# Mutating an antibody Fv against a DUF2190 protein

The target was a DUF2190 domain-containing protein from Geobacteraceae, and the sequence used may represent only one domain of it.

Target sequence: MRPGNRYNYFIQGAIPRYRFVTPGTVDRSVKVAAGATAPLIGVCHDINLADGERGDIVRDAMPEIEYGGTITRGDLLTADAEGRAIAVVDPAAGTTVYYGAIAEVSGVVGDICPTFLAIGKLIGPAV

Starting antibody Fv: VH: EVQLVESGGGLVQPGGSLRLSCATSGYTSDPLKIHWVRQAPGKGLEWVASIRPGYEFINYNQRFKGRFTISLDKSKRTAYLQMNSLRAEDTAVYYCASSLSPPLKYWGQGTLVTVSS VL: DIQMTQSPSSLSASVGDRVTITCRASQSLITNGVNDLHWYQQKPGKAPKVLISYASRLQSGVPSRFSGSGSGTDFTLTISSLQPEDFATYYCQHRQGTLYTFGQGTKVEIK

Here is the predicted structure of the unmutated complex.
Amino acid sequence: MRPGNRYNYFIQGAIPRYRFVTPGTVDRSVKVAAGATAPLIGVCHDINLADGERGDIVRDAMPEIEYGGTITRGDLLTADAEGRAIAVVDPAAGTTVYYGAIAEVSGVVGDICPTFLAIGKLIGPAV
Amino acid sequence: EVQLVESGGGLVQPGGSLRLSCATSGYTSDPLKIHWVRQAPGKGLEWVASIRPGYEFINYNQRFKGRFTISLDKSKRTAYLQMNSLRAEDTAVYYCASSLSPPLKYWGQGTLVTVSS
Amino acid sequence: DIQMTQSPSSLSASVGDRVTITCRASQSLITNGVNDLHWYQQKPGKAPKVLISYASRLQSGVPSRFSGSGSGTDFTLTISSLQPEDFATYYCQHRQGTLYTFGQGTKVEIK
């Protein structure tokens, strides 16, 4: 695993290790990303982060992320309801899906695997 | 808009080699996967290989293992398919295609490879 | 590996007809709760074009007369009122792990 740049944030709600994170509700804060429509900015890596404290978020390079489903190497990854990695599917009409990483290895739910952070979005068809 | 243009097809004798090119343009920062798909005259579509730029995410249809090699030159935004030990049954139109997810959304117009004596 | 069989292999129909094409898989195509089955149209001399993704999601710019249905192992592409420009060959496609597989195709001809 290659360490990435780490940035310190205020933690809104406890964040388990190996989860995607999204911006919190106040400046310089983060919370667990709770689904594919949450904008992604990085991952909580190998340390659980406690609510109301400050913690580090990895924003580039190759952090590990816990898989929330069956993943094939090379899959583009987004967050499930708990901030775990799942494979991106095309967005529904009128929605935007955010992706945050590319899988380096195949795996199944519960596996903790290295990924390449790659942040972007897919915009669904207009309604 | 993403655009894909294949080139390098032509007539080649059995046992020969060809390298196909897939030039891409209209690229955003998206990490699009590039695919080669072929279609023999009057036949259906057959997936050949894929590569995701920026790392070694290369996959092959086992049918072509050892004969075909996919590669990418990021500076030229061009994917390649090196085809060796060509056989008559490799005669086909070869398409390149691109996607972020399983459905192959962007396609080139294809380049014809004919393998005959 | 998963085999996919399309039915019929070809059909002839008139403008205005309702056309159905089926794709049957040897195993369920559901991965992570999603049907990984996609439909393409290919006109003679042209590249394929995706019509439907994930069994039922109509792609941008595709006329609403096209629809997809089904789940698991049995899938249907429907054209509600066939138009002259719909004369083409239609393919279903699945990805299993790293492998992409197409059905054998269904040719739709105009009477």

The binding site combined strands and loops. The target's strands presented the hydrophobic side chains of Leu76, Tyr99, Ile102, Phe116 and Leu122, together with the acidic Asp75. One loop carried Gly69, Thr70, Thr72 and Arg73, and another ran from Val88 through Asp90 to Ala92.

Antibody residues are marked HC for the heavy chain or LC for the light chain, and are numbered sequentially along each chain. Nothing was measured in the laboratory: all structures and effects on binding were computed.

## Step 1: LC Arg95Glu

Predicted binding after LC Arg95Glu was far worse than that of the starting design. In CDR-L3, the arginine had formed a salt bridge with target Asp75, whereas the mutant could not be placed reliably on the target. Glutamate presumably turned an attraction into a repulsion between two carboxylates. The mutation was discarded.

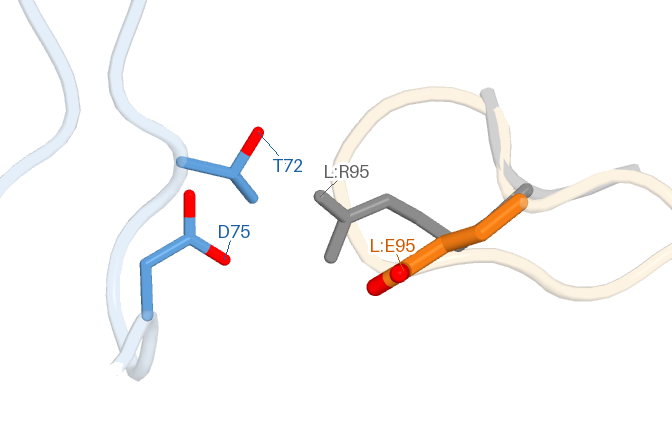
LC Arg95Glu is laid onto the earlier pose, with the old side chain in gray, the new one in orange, and target Thr72 and Asp75 in blue. Each close-up shows one of several predicted models, with close polar atoms joined by dashes; a bond that most other predictions lack is treated as absent in the text.

## Step 2: LC Arg95Asn

Checked in silico, LC Arg95Asn looked like a severe downgrade. Again, no dependable binding pose emerged. Because asparagine is uncharged, repulsion alone could not account for both results, and the likelier common cause was the loss of the salt bridge to target Asp75. Arginine was retained.

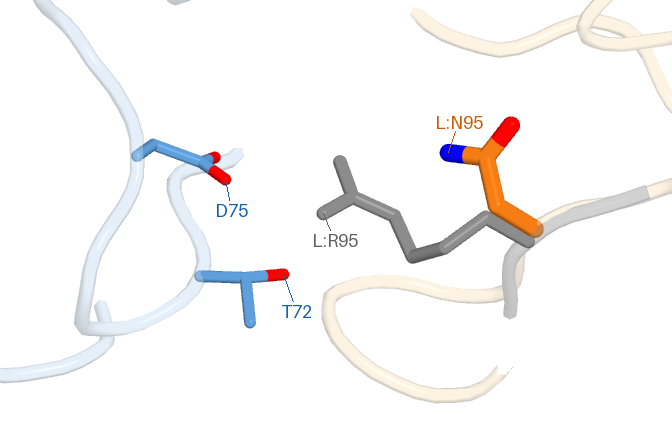
LC Arg95Asn is overlaid on the earlier pose beside target Thr72 and Asp75.

## Step 3: LC Gln59Tyr

For binding to the target, LC Gln59Tyr was predicted to be neutral. This CDR-L2 glutamine had made no consistent contact, and the larger tyrosine only grazed target Asp90. Elsewhere, HC Phe57 gained packing against target Arg73. The mutated position seemed too peripheral to contribute much, and glutamine stayed.

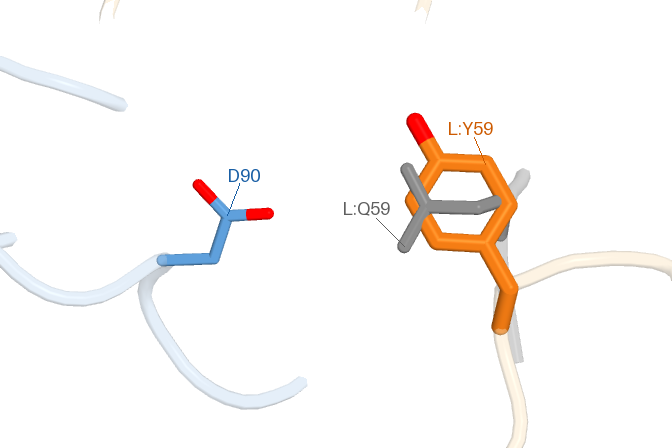
LC Gln59Tyr is shown with target Asp90.

## Step 4: LC Arg57His

With LC Arg57His, the antibody was expected to bind far less strongly. The CDR-L2 arginine had donated a hydrogen bond to the backbone of target Asp90, and without it the model found no convincing arrangement of the complex. Histidine, shorter and mostly uncharged, probably could neither reach that backbone nor complement the acidic side chain nearby. The mutation was rejected.

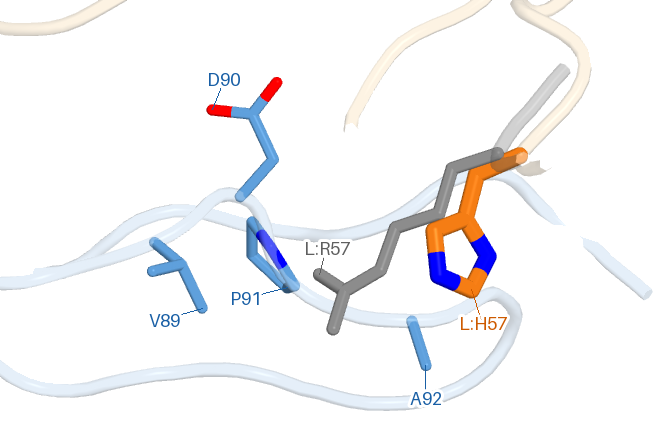
LC Arg57His is superimposed on the earlier pose near target Val89, Asp90, Pro91 and Ala92.

## Step 5: LC Asn32Ser

According to the structural model, LC Asn32Ser decreased binding. In CDR-L1, asparagine had rested against target Gly69 and Thr70 while hydrogen bonding to the Thr70 backbone. Serine kept the bond but lost the packing, which suggested that close fit against this loop mattered as well. A new contact between HC Phe57 and target Arg73 did not compensate, and asparagine was kept.

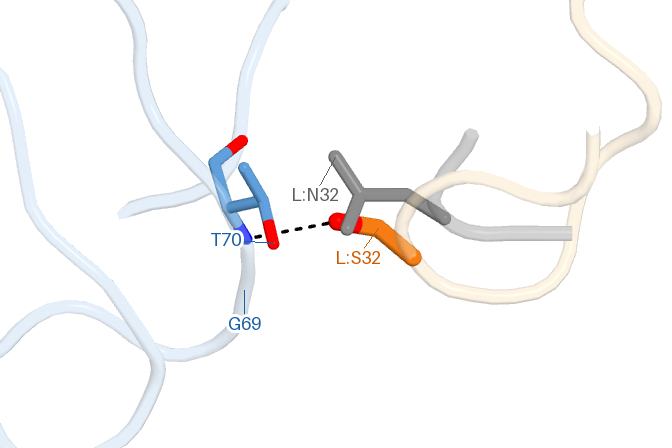
LC Asn32Ser is shown beside target Gly69 and Thr70.

## Step 6: LC Thr31Ile

Computed binding after LC Thr31Ile was on par with that of the best design so far, still the starting Fv. This CDR-L1 threonine had only brushed target Thr70, and isoleucine made no lasting contact. The added hydrophobic surface apparently found nothing to cover, and the mutation was not adopted.

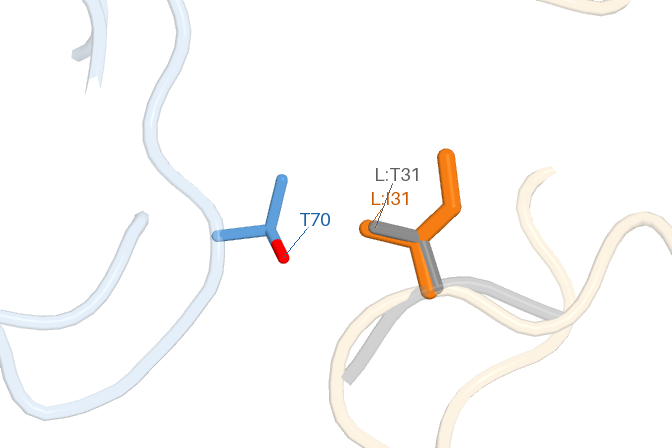
LC Thr31Ile is shown with target Thr70.

## Step 7: HC Leu100Val

Evaluated computationally, HC Leu100Val looked like an upgrade. In CDR-H3, leucine had packed against target Leu76 and Leu122. Valine kept only the Leu122 contact, while HC Phe57 gained packing against target Arg73. These contacts did not clearly explain the gain, although a compact, beta-branched side chain may have fitted the hydrophobic patch more easily. The mutant became the best design so far.

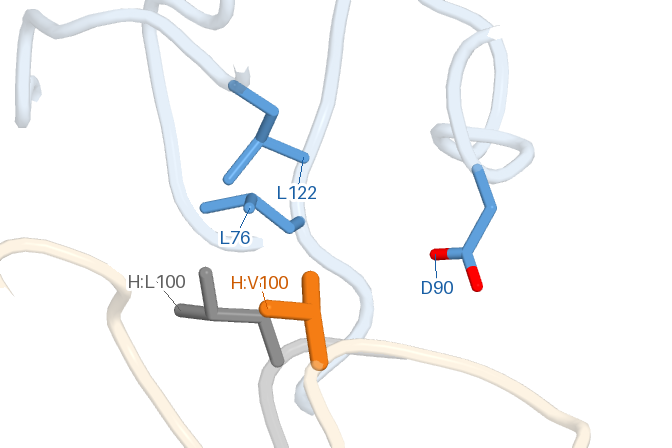
HC Leu100Val is shown with target Leu76, Asp90 and Leu122.

## Step 8: HC Tyr55Trp

For modelled binding, HC Tyr55Trp was neutral. The CDR-H2 tyrosine had lain against target Ile102 and Phe116, whereas tryptophan held no stable contact. The absence of an evident penalty suggested that this packing contributed little. Tyrosine remained in place.

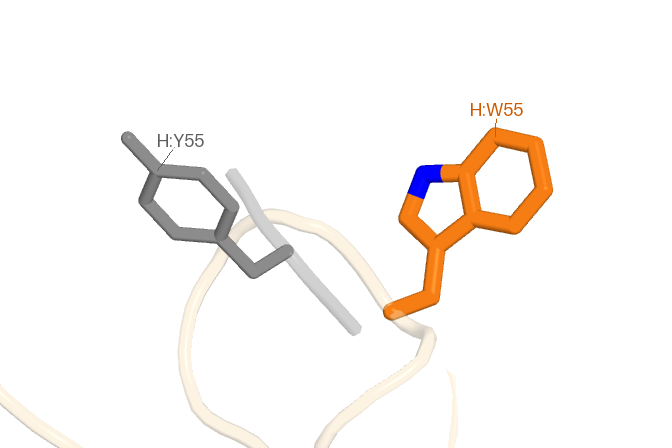
HC Tyr55Trp is shown with the old binder laid onto the new pose and no target residue near enough to draw.

## Step 9: HC Asn59Arg

Carrying HC Asn59Arg, the antibody was predicted to bind less strongly. In the best design so far, this CDR-H2 asparagine made only light contact with target Arg73. The mutation brought a second positive charge close to that residue, so electrostatic repulsion was the probable cause. It was not carried forward.

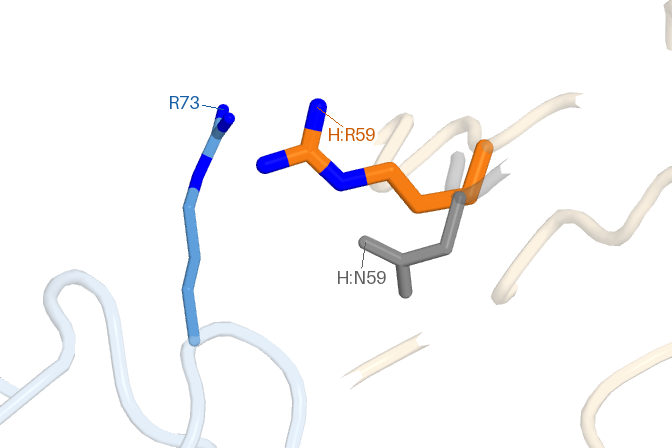
HC Asn59Arg is shown beside target Arg73.

## Step 10: HC Ser101His

In the structural model, HC Ser101His left binding essentially unaffected. The CDR-H3 serine had hydrogen bonded to target Asp90, while histidine instead lay along Val88, Val89 and Asp90. The broader packing may have roughly repaid the lost bond. The best design so far was unchanged.

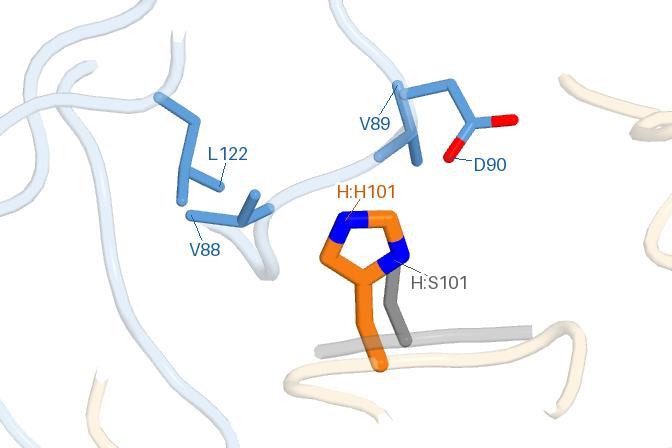
HC Ser101His is shown with target Val88, Val89, Asp90 and Leu122.

## Step 11: HC Pro102Lys

Predicted binding after HC Pro102Lys was far better than that of the best design so far. The CDR-H3 proline had scarcely reached target Asp90, but lysine hydrogen bonded to it through its own backbone. Neighbouring contacts also shifted. HC Ser101 left target Asp90 to pack against Val88 and bond to its backbone, HC Pro103 settled against Asp90, and HC Lys105 lost its salt bridge to that aspartate.

Proline lacks an amide hydrogen and restricts loop geometry, so the gain plausibly came from freeing the backbone, perhaps helped by a positive charge near the acid. The mutation was kept alongside HC Leu100Val.

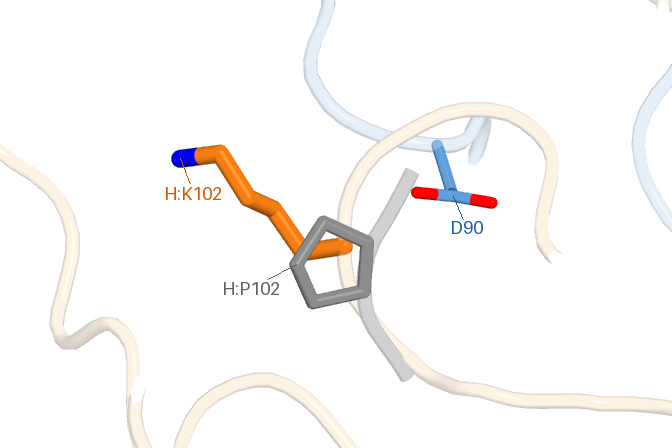
HC Pro102Lys is shown beside target Asp90.

## Step 12: HC Pro31Tyr

Examined in silico, HC Pro31Tyr looked like neither a gain nor a loss. The CDR-H1 proline had contacted target Leu76 and Tyr99, whereas tyrosine covered Tyr99, Ile102 and Ala118. HC Ser29 also gained a hydrogen bond to target Tyr99, and HC Val100 met target Asp90. In exchange, HC Lys102 lost its backbone bond to Asp90, and HC Ser101 and LC Val34 lost their packing against target Val88 and Val89, respectively. These changes appeared to cancel, and proline was retained.

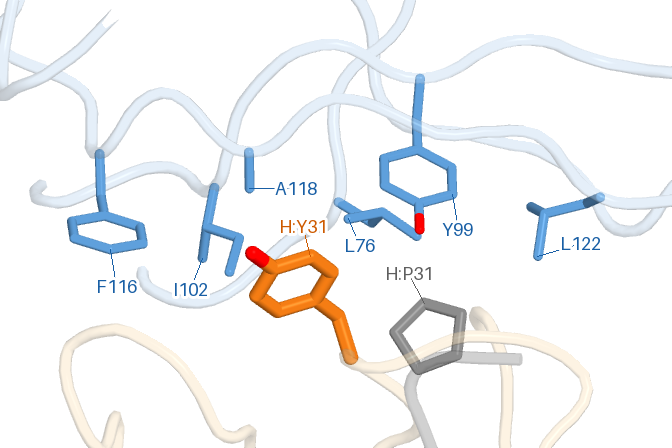
HC Pro31Tyr is shown with target Leu76, Tyr99, Ile102, Phe116, Ala118 and Leu122.

## Step 13: HC Ser101Gln

For binding to the target, HC Ser101Gln was computed to be beneficial. Serine had engaged only target Val88. Glutamine preserved that packing and the bond to the Val88 backbone, and also reached Asp75 and Leu76, bonding to the backbone of the latter. Its own backbone bonded to target Asp90, although HC Phe57 lost contact with target Phe116.

The long, flexible amide seemed to bridge a strand and a loop of the target. Histidine had packed only along the loop, though it was tried before HC Lys102 was present. The glutamine was carried forward.

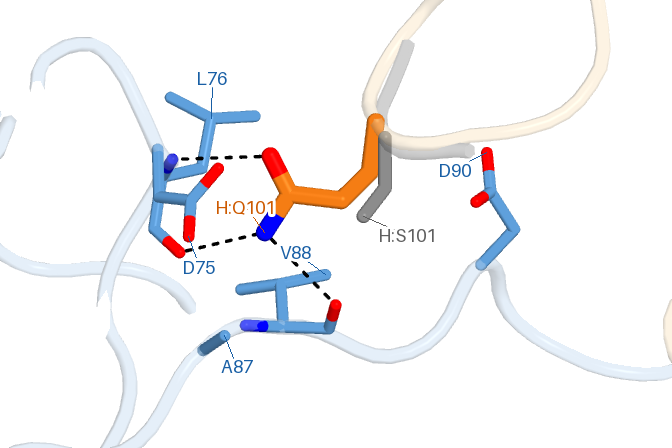
HC Ser101Gln is shown with target Asp75, Leu76, Ala87, Val88 and Asp90.

## Step 14: HC Val100Ile

With HC Val100Ile, the antibody was expected to bind about as strongly as before. Both side chains packed against target Leu122, and HC Gln101 lost its backbone bond to target Asp90 in the mutant. Since isoleucine matched valine where the equally large leucine had not, branching may have mattered more than size at this CDR-H3 position. Valine was kept.

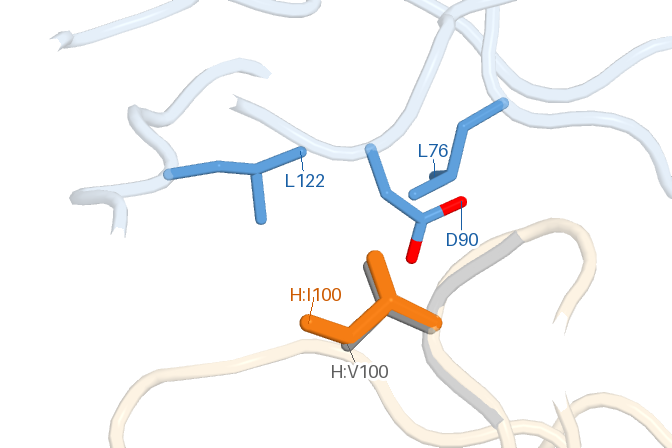
HC Val100Ile is shown with target Leu76, Asp90 and Leu122.

## HC Leu100Val, Ser101Gln and Pro102Lys together

The best design overall carried these three adjacent CDR-H3 mutations and an unchanged LC. It was predicted to bind far better than the starting Fv, and its interface was modelled with confidence.

Final design: VH: EVQLVESGGGLVQPGGSLRLSCATSGYTSDPLKIHWVRQAPGKGLEWVASIRPGYEFINYNQRFKGRFTISLDKSKRTAYLQMNSLRAEDTAVYYCASSVQKPLKYWGQGTLVTVSS VL: DIQMTQSPSSLSASVGDRVTITCRASQSLITNGVNDLHWYQQKPGKAPKVLISYASRLQSGVPSRFSGSGSGTDFTLTISSLQPEDFATYYCQHRQGTLYTFGQGTKVEIK

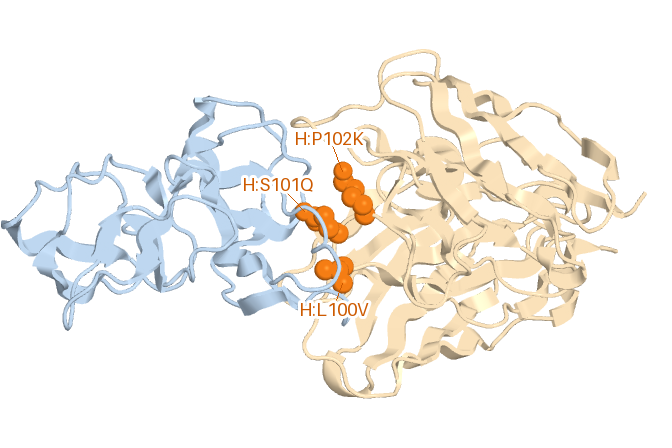
The whole final complex is shown with the target in pale blue, the binder in pale orange and the mutated side chains as orange spheres.

On the LC, the predictions favored arginine at position 95, paired with target Asp75, and at position 57, reaching the Asp90 backbone. They also favored LC Asn32, which both bonded to and packed against the target's Thr70 loop.

On the HC, they favored a beta-branched hydrophobic residue at position 100 against target Leu122, glutamine at 101 linking the backbones of target Leu76 and Val88, and lysine at 102, whose backbone could bond to target Asp90. HC Pro31, Arg52, Tyr55 and Phe57 covered the hydrophobic strand surface. Of these, Arg52 and Phe57 were never varied, so their importance remained untested.

The predictions argued against replacing either LC arginine, shortening LC Asn32, or placing a positive charge at HC 59 beside target Arg73. Added bulk at LC 31, LC 59, HC 31 or HC 55 brought no predicted benefit.